# Reading a nanobody interface on a RelE/ParE family toxin, mutation by mutation

## The surface under the binder

Let's start with the patch of target that the binder covers. It is built mostly from helices, with one edge formed by the start of the chain. The helices offer a greasy stretch, Ile14, Leu34, Leu37, Phe41 and Val45, and charges are scattered around it: Glu8, Asp42 and Glu46 are negative, Lys11 and Arg38 positive. At the edge sit Met1 and Leu2 in a loop, then Arg3, Phe4 and Thr6 in a strand. A binder here has to satisfy grease and charge side by side.

The target is a RelE/ParE family toxin from an uncultured Sphingomonas species. Such proteins are the toxin halves of bacterial toxin-antitoxin pairs.

Target sequence: MLRFRTSEAAKADIRDIERYSRSAFGARAAGEYLRGLRGVFDRIVERPLAGAVVRQFADDLRSVGYRAHRIYYRIEGAEDLVVIRVLHQAQDAASILSDPQ

The binder is a nanobody, a single antibody domain that reaches its target mainly through three loops, CDR1, CDR2 and CDR3. Residues are numbered straight along the chain, not by an antibody scheme.

Starting binder sequence: EVQLLESGGGLVQAGDSLRLSCAASGRDFFPLAIGWFRQAPGKEREFVAAIRWVRGTTYYADSVKGRFTISRDNAKNTVYLQMNSLKPEDTAIYYCAASRRYSPGGYSPESLYDYWGQGTQVTVSS

Every structure and every outcome here is a computer prediction; nothing has been measured in a laboratory.

In the starting model, CDR1 lies over the helices, with Phe30 against Ile14, Arg38 and Phe41 of the target. CDR2 brings Arg52 and Arg55 to the target's Asp42 and Glu46. CDR3 runs along the edge strand. Each round changes the working design, and a change is kept only if it is predicted to do better. Try guessing each outcome before you read on.

## R100Q

The first mutation is in CDR3. The binder's Arg100 lies against the target's Arg3, and its backbone pairs with the backbone of Phe4. R100Q swaps a long, positive side chain for a neutral, polar one.

Our model estimates that R100Q boosts binding, so it enters the working design. Gln100 keeps the backbone pairing with Phe4, and its side chain adds a hydrogen bond to Phe4's backbone. A likely reason is charge: glutamine doesn't set a second positive group beside Arg3.

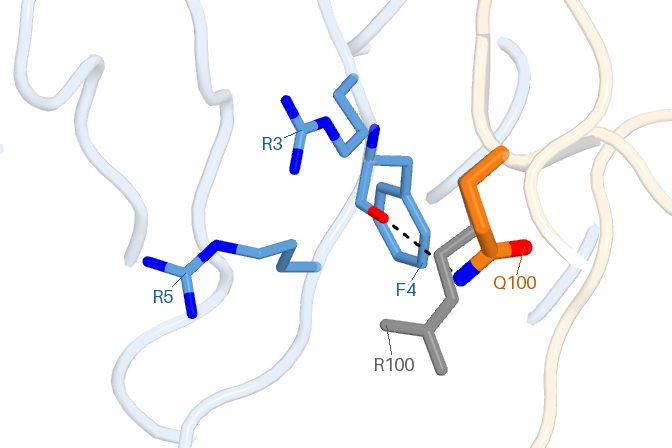
R100Q near target residues Arg3, Phe4 and Arg5, with the old side chain in gray, the new one in orange and the target's residues in blue. The close-ups each come from a single predicted structure, whose polar contacts are dashed; some don't hold up in repeat predictions, and the text doesn't count them.

## F30Y with P31V

This round changes two neighbors in CDR1. Phe30 rests on the target's Ile14 and Arg38, while the backbone of Pro31 hydrogen-bonds to Arg38. F30Y adds a hydroxyl to the ring; P31V replaces proline with valine.

The predicted interface for the pair is likely better than that of the working design, and both mutations are carried forward. Tyr30 now touches Phe4, Arg38, Phe41 and Asp42, with a hydrogen bond to Asp42. Val31 has no lasting contact. Nearby, the binder's Arg27 gains a salt bridge with Glu8, and Asp28 gains one with Lys11. Tyrosine's mix of ring and hydroxyl plausibly suits a spot with both grease and an acid, but the two mutations came together, so the gain can't be assigned to either.

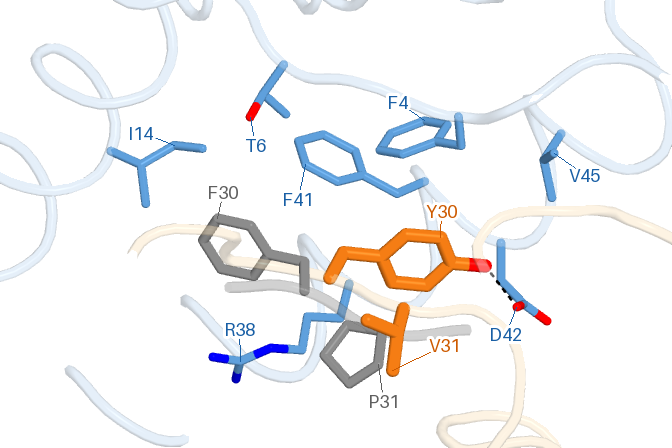
F30Y and P31V near target residues Phe4, Thr6, Ile14, Arg38, Phe41, Asp42 and Val45.

## W53H

We move to CDR2. Trp53 has no steady contact with the target. W53H puts a smaller, more polar ring in its place.

Set against the working design, the W53H variant is predicted to be a weaker binder, and it is dropped. His53 does reach Arg38, yet the binder's Arg55 loses its salt bridge with Asp42, and Tyr115 loses a hydrogen bond to Arg3. The contacts don't say why changing residue 53 would disturb those two.

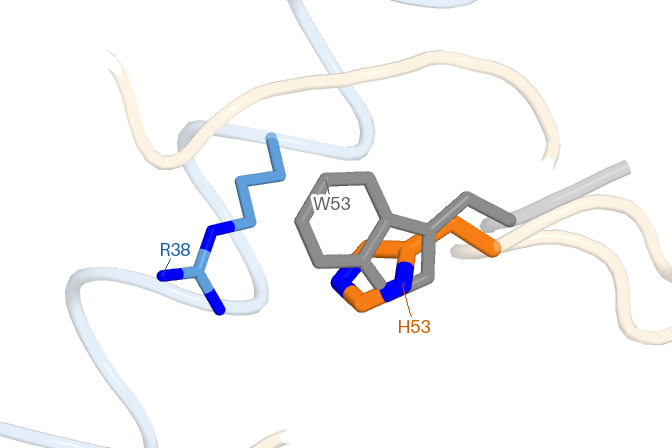
W53H near target residue Arg38.

## F29Y with R52S

Here are two mutations in two loops. Phe29, in CDR1, is buried among the target's Ile14, Leu34, Leu37, Arg38 and Phe41, and its backbone hydrogen-bonds to Arg38. Arg52, in CDR2, forms salt bridges with Asp42 and Glu46. F29Y adds a hydroxyl; R52S removes a charge.

F29Y with R52S weakens binding by a wide margin, according to the prediction, and the working design stands. The model finds no placement it can trust, so there are no new contacts to read. Losing a positive charge opposite two acids is a plausible cause, but this pair can't separate that from the added hydroxyl.

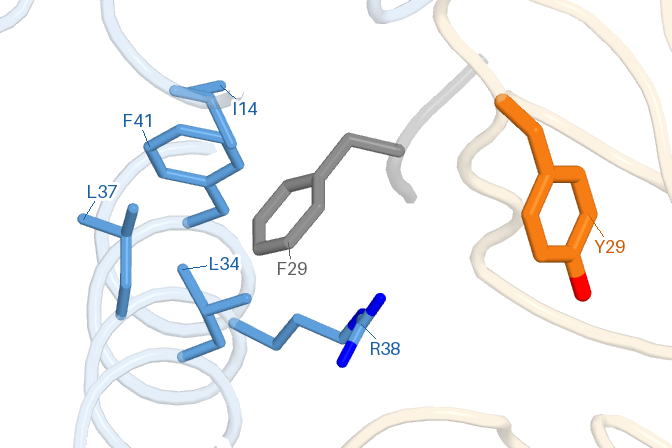
F29Y, laid onto the earlier design's pose, near target residues Ile14, Leu34, Leu37, Arg38 and Phe41.

## Q100N with R101Y

Back in CDR3, Gln100 now hydrogen-bonds to the target's Arg3 and keeps its backbone pairing with Phe4. Its neighbor Arg101 also lies against Arg3, like charge beside like charge. Q100N shortens the first side chain; R101Y trades the second's charge for an aromatic ring.

Our model estimates that the pair diminishes binding, and neither mutation is kept. Asn100 holds the backbone pairing but not the hydrogen bond to Arg3. Tyr101 touches Met1 and Arg3. Over in CDR1, Arg27 loses its salt bridge with Glu8, and Asp28 switches from Lys11 to Arg15. Asparagine's shorter reach may matter, though the pair leaves the blame undivided.

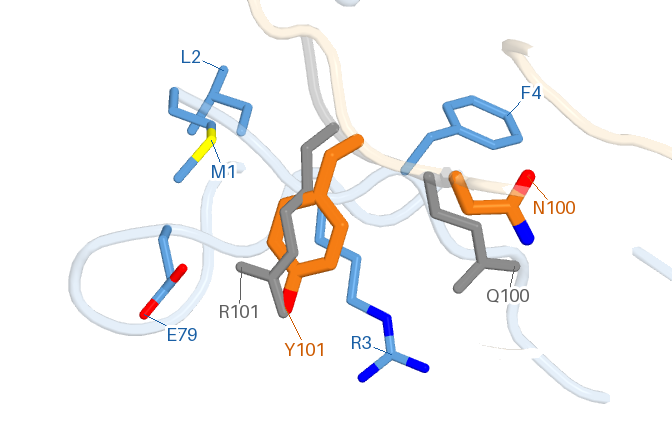
Q100N and R101Y near target residues Met1, Leu2, Arg3, Phe4 and Glu79.

## R101Y

Now R101Y is tried alone. The old residue is the same Arg101, resting on Arg3 of the target despite the matching charge.

The predicted interface for R101Y is likely worse than that of the working design, which stays unchanged. Tyr101 again meets Met1 and Arg3, and Tyr102 gains a backbone pairing with Leu2. Against that, Gln100 loses its hydrogen bond to Arg3, and Arg27 loses its salt bridge with Glu8. The local contacts look reasonable, so they don't really explain the drop. Relieving a like-charge contact is no guarantee of a gain.

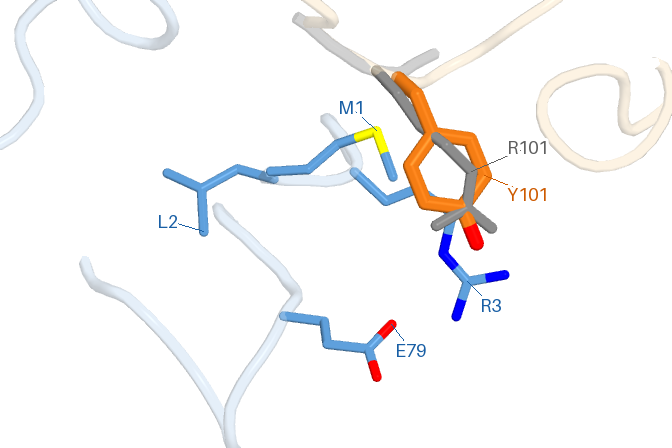
R101Y near target residues Met1, Leu2, Arg3 and Glu79.

## D114G

Asp114, late in CDR3, forms a salt bridge with the target's Arg3. D114G removes the whole side chain.

Compared with the working design, the D114G variant is predicted to be a far weaker binder, and it is set aside. Gly114 has no steady contact. Gln100 also loses its hydrogen bond to Arg3, and Leu32 comes away from Val45. The likely reason is simple: the acid that balanced Arg3 is gone.

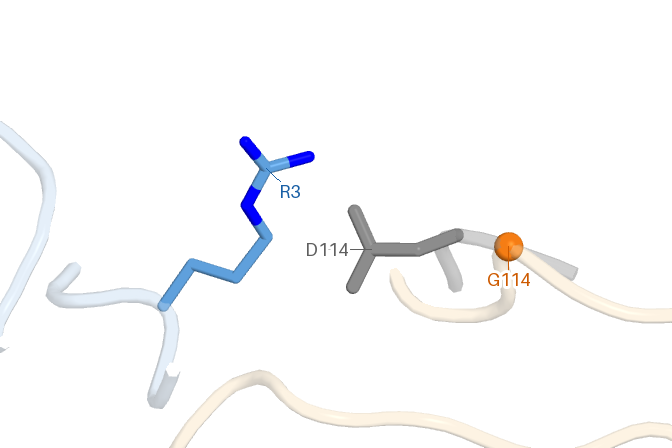
D114G near target residue Arg3.

## R52V

Arg52 in CDR2 makes salt bridges with Asp42 and Glu46 on the target's helix. R52V replaces it with a small, greasy side chain.

R52V is predicted to weaken binding greatly, so the arginine stays. Val52 makes no steady contact, and Arg55 loses its own salt bridge with Asp42. Valine can't offer a charge to two acids, which probably accounts for much of the loss.

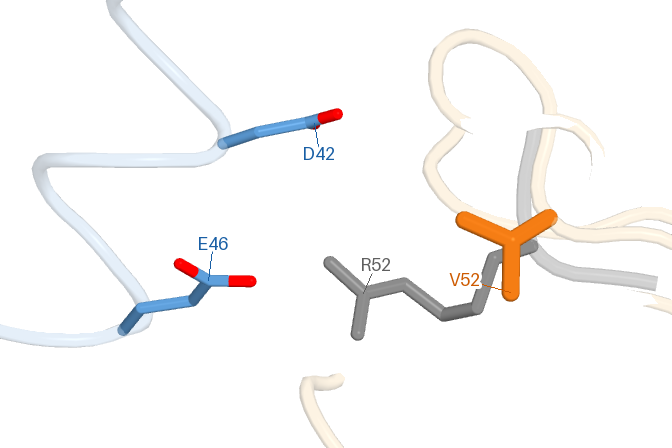
R52V near target residues Asp42 and Glu46.

## L32N with Y102L

This pair changes two residues that meet on the target's Val45. Leu32 comes from CDR1, and Tyr102 comes from CDR3 and also touches Glu46. L32N turns a greasy side chain polar; Y102L turns an aromatic one into a plain greasy one.

Our model estimates that the pair diminishes binding severely, and the working design is unchanged. No dependable pose comes out, so any new contacts are unknown. A polar asparagine facing Val45 is a reasonable suspect, but so is the loss of the tyrosine.

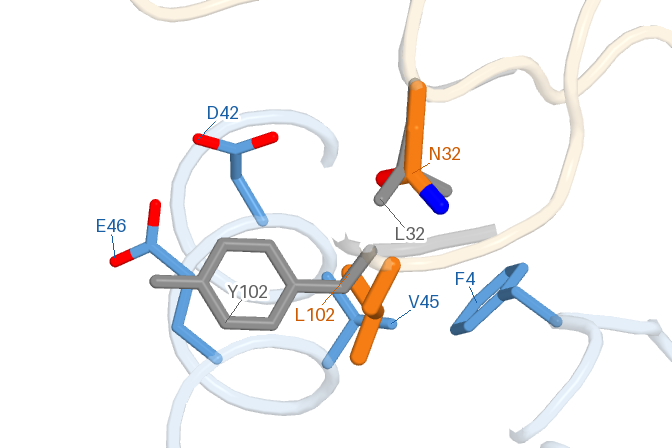
L32N and Y102L, laid onto the earlier design's pose, near target residues Phe4, Asp42, Val45 and Glu46.

## R55G with P109G

Arg55 is the second CDR2 arginine with salt bridges to the target's Asp42 and Glu46. Pro109, in CDR3, has no steady contact. Both become glycine.

The predicted interface for R55G with P109G is likely worse than the working design's, and both are dropped. Neither glycine touches the target steadily, and Arg52 loses its salt bridge with Glu46. The missing charge at 55 fits the result. Still, glycine at 109 could loosen the loop, and nothing here separates the two.

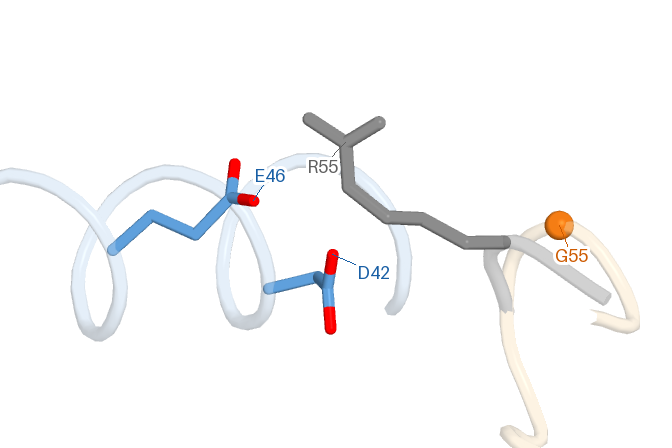
R55G near target residues Asp42 and Glu46.

## L32R

Leu32 returns, this time alone. It sits on the target's Val45, with the acids Asp42 and Glu46 not far along the same helix. L32R offers a long, positive side chain.

Set against the working design, the L32R variant is predicted to be a much weaker binder, and leucine remains. Again the model gives no trustworthy pose. Perhaps a charge is simply costly where a greasy side chain met Val45, even with acids in the neighborhood.

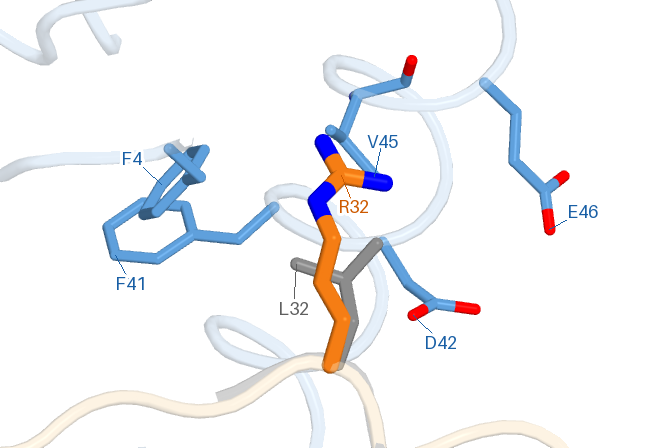
L32R, laid onto the earlier design's pose, near target residues Phe4, Phe41, Asp42, Val45 and Glu46.

## Q100R

This round puts arginine back at position 100, now with Tyr30 and Val31 in place. Gln100 hydrogen-bonds to the target's Arg3 and pairs through its backbone with Phe4.

Q100R is predicted to weaken binding, so glutamine stays. Arg100 lies against Arg3 with its like charge close by, though the backbone pairing with Phe4 survives. Asp114 loses its salt bridge with Arg3. Crowding positive charge around Arg3 is the likely problem, in line with the first round.

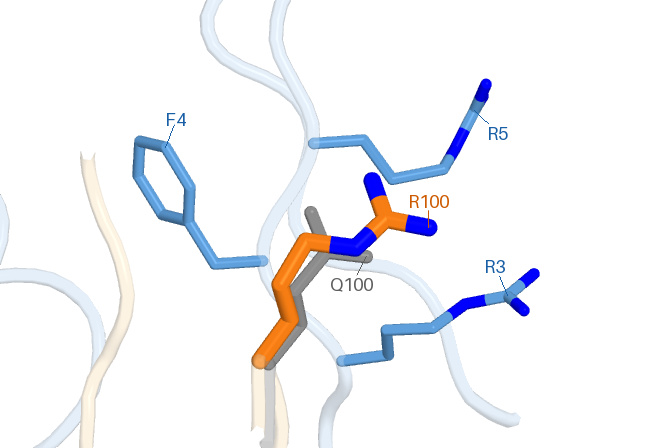
Q100R near target residues Arg3, Phe4 and Arg5.

## W53H with V54S

W53H comes back with a partner. Trp53 still has no steady contact, while Val54 touches the target's Arg38 and Asp42. V54S replaces a greasy side chain with a small polar one.

Our model estimates that this pair diminishes binding, and it is not kept. His53 reaches Arg38, and Ser54 hydrogen-bonds to Asp42, but Arg55 again loses its salt bridge with Asp42. W53H alone was already predicted to be worse, so this round says little about serine at 54.

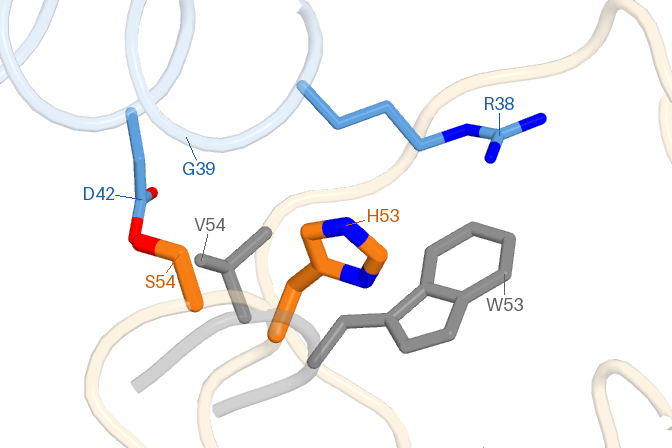
W53H and V54S near target residues Arg38, Gly39 and Asp42.

## Y102H

Tyr102 in CDR3 lies against the target's Val45 and Glu46. Y102H keeps a ring, but a smaller and more polar one.

The predicted interface for Y102H is likely worse than that of the working design, and tyrosine stays. His102 keeps Glu46 and pairs through its backbone with Leu2, but its contact with Val45 is gone. The smaller, more polar ring probably suits Val45 less well.

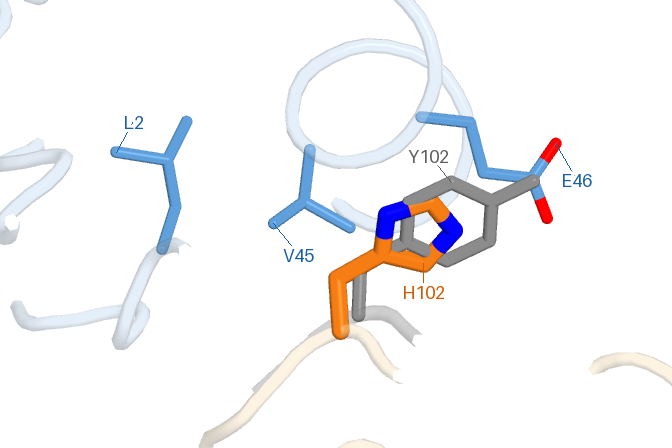
Y102H near target residues Leu2, Val45 and Glu46.

## R55S with D114E

Two charged positions change together. Arg55 forms salt bridges with Asp42 and Glu46; Asp114 forms one with Arg3. R55S removes a charge, while D114E keeps the charge on a longer side chain.

Compared with the working design, the variant is predicted to be a far weaker binder, and both changes are discarded. Ser55 has no steady contact, and Glu114 makes only marginal contact with Arg3. Lost charge pairing at both ends of the interface fits the result, but the share of each is unknown.

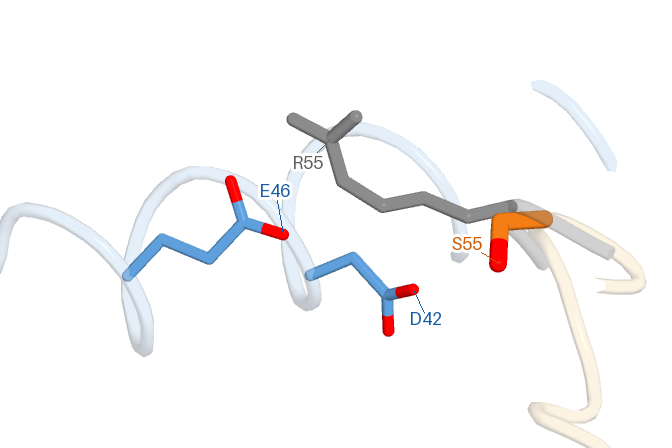
R55S near target residues Asp42 and Glu46.

## Y30V

Tyr30 touches the target's Phe4, Arg38, Phe41 and Asp42, and hydrogen-bonds to Asp42. Y30V leaves a small, greasy side chain.

Y30V is predicted to weaken binding greatly, so tyrosine stays. Val30 reaches only Phe4, and Arg27 loses its salt bridge with Glu8. Valine has neither the ring nor the hydroxyl, and the loss of both is the likely cause.

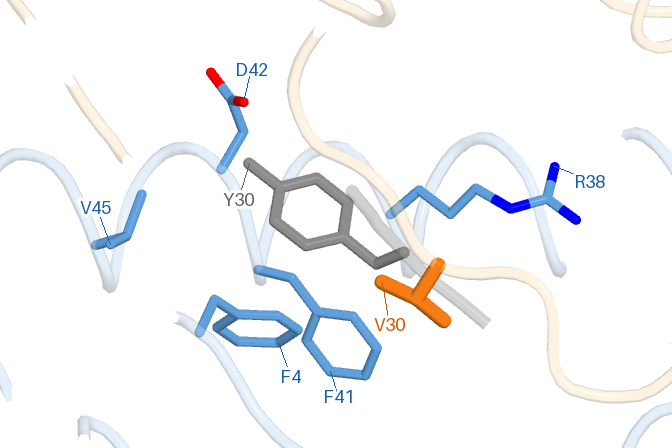
Y30V near target residues Phe4, Arg38, Phe41, Asp42 and Val45.

## F29I

Phe29 is tried alone. It fills the space among the target's Ile14, Leu34, Leu37, Arg38 and Phe41, with a backbone hydrogen bond to Arg38. F29I swaps the ring for a smaller, branched, greasy side chain.

Our model estimates that F29I leaves binding about the same. With no gain, the working design keeps phenylalanine. Ile29 holds on to Ile14, Phe41 and the backbone hydrogen bond, while losing the leucines. Being greasy may matter more here than being aromatic.

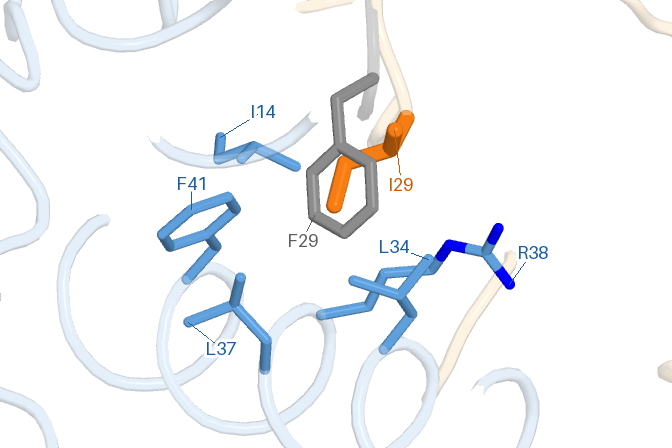
F29I near target residues Ile14, Leu34, Leu37, Arg38 and Phe41.

## Y102L

Now Y102L is isolated from its earlier partner. Tyr102 lies on the target's Val45 and Glu46; leucine is greasy but has no ring and no hydroxyl.

The predicted interface for Y102L is likely far worse than that of the working design, and the mutation is rejected. Leu102 finds no steady contact, Leu32 leaves Val45, and Gln100 loses its hydrogen bond to Arg3. Grease alone doesn't seem to replace tyrosine's broad, partly polar ring.

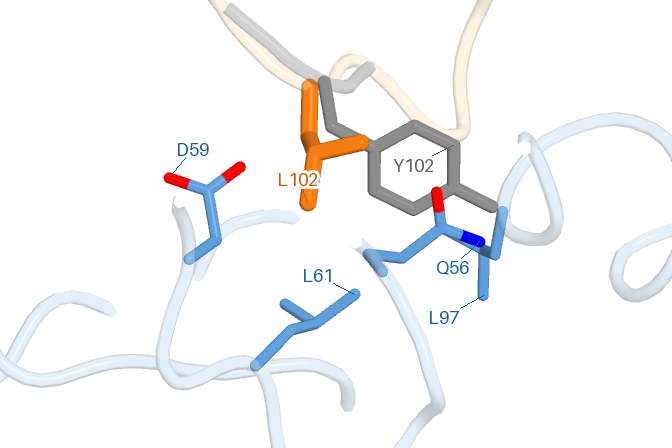
Y102L, with the old binder laid onto the new pose, near target residues Gln56, Asp59, Leu61 and Leu97.

## V54G

Val54 in CDR2 touches the target's Arg38 and Asp42. V54G strips the side chain away.

Set against the working design, the V54G variant is predicted to be a much weaker binder, and valine stays. Gly54 keeps only a backbone hydrogen bond to Asp42, and Phe29 loses Leu37 and its backbone hydrogen bond to Arg38. The missing greasy side chain is the likely reason, perhaps helped by glycine's flexibility.

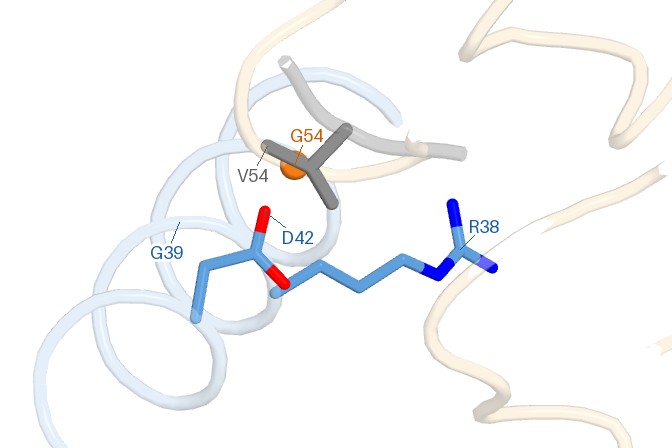
V54G near target residues Arg38, Gly39 and Asp42.

## The design that stands

The overall best is the design carrying R100Q, F30Y and P31V. It is predicted to be far better than the starting binder.

Final binder sequence: EVQLLESGGGLVQAGDSLRLSCAASGRDFYVLAIGWFRQAPGKEREFVAAIRWVRGTTYYADSVKGRFTISRDNAKNTVYLQMNSLKPEDTAIYYCAASQRYSPGGYSPESLYDYWGQGTQVTVSS

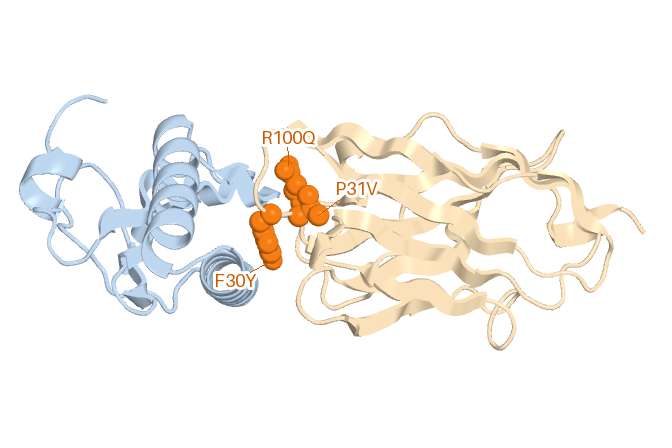
The whole final complex, with the target in pale blue, the binder in pale orange and the side chains that differ from the start as orange spheres.

## What this target wants from a binder

The predictions favor a binder that matches the patch piece by piece. Opposite Asp42 and Glu46, they favor arginine at 52, where valine alone costs a great deal. Arginine at 55 looks useful for the same reason, but it was only ever changed alongside another residue.

Over the greasy helices, position 29 wants a sizable greasy side chain, and phenylalanine and isoleucine serve about equally. Position 32 favors leucine; arginine there does great harm, and asparagine was tested only with Y102L. Position 54 favors valine over glycine, with serine unresolved.

Two positions favor tyrosine. At 30, valine is far worse, though the step from phenylalanine came with P31V. At 102, histidine is worse and leucine much worse.

Around Arg3, keep the acid at 114, since glycine there is costly; glutamate was not tested alone. Choose glutamine over arginine at 100. Yet don't strip every positive charge nearby: arginine at 101 is predicted to beat tyrosine, for reasons the contacts leave unclear. Tryptophan at 53 is a similar case, better kept than changed to histidine although it has no steady contact of its own.

What to avoid, then, is a charge on Val45, an empty space where a side chain did work, and the loss of a charge that has a partner.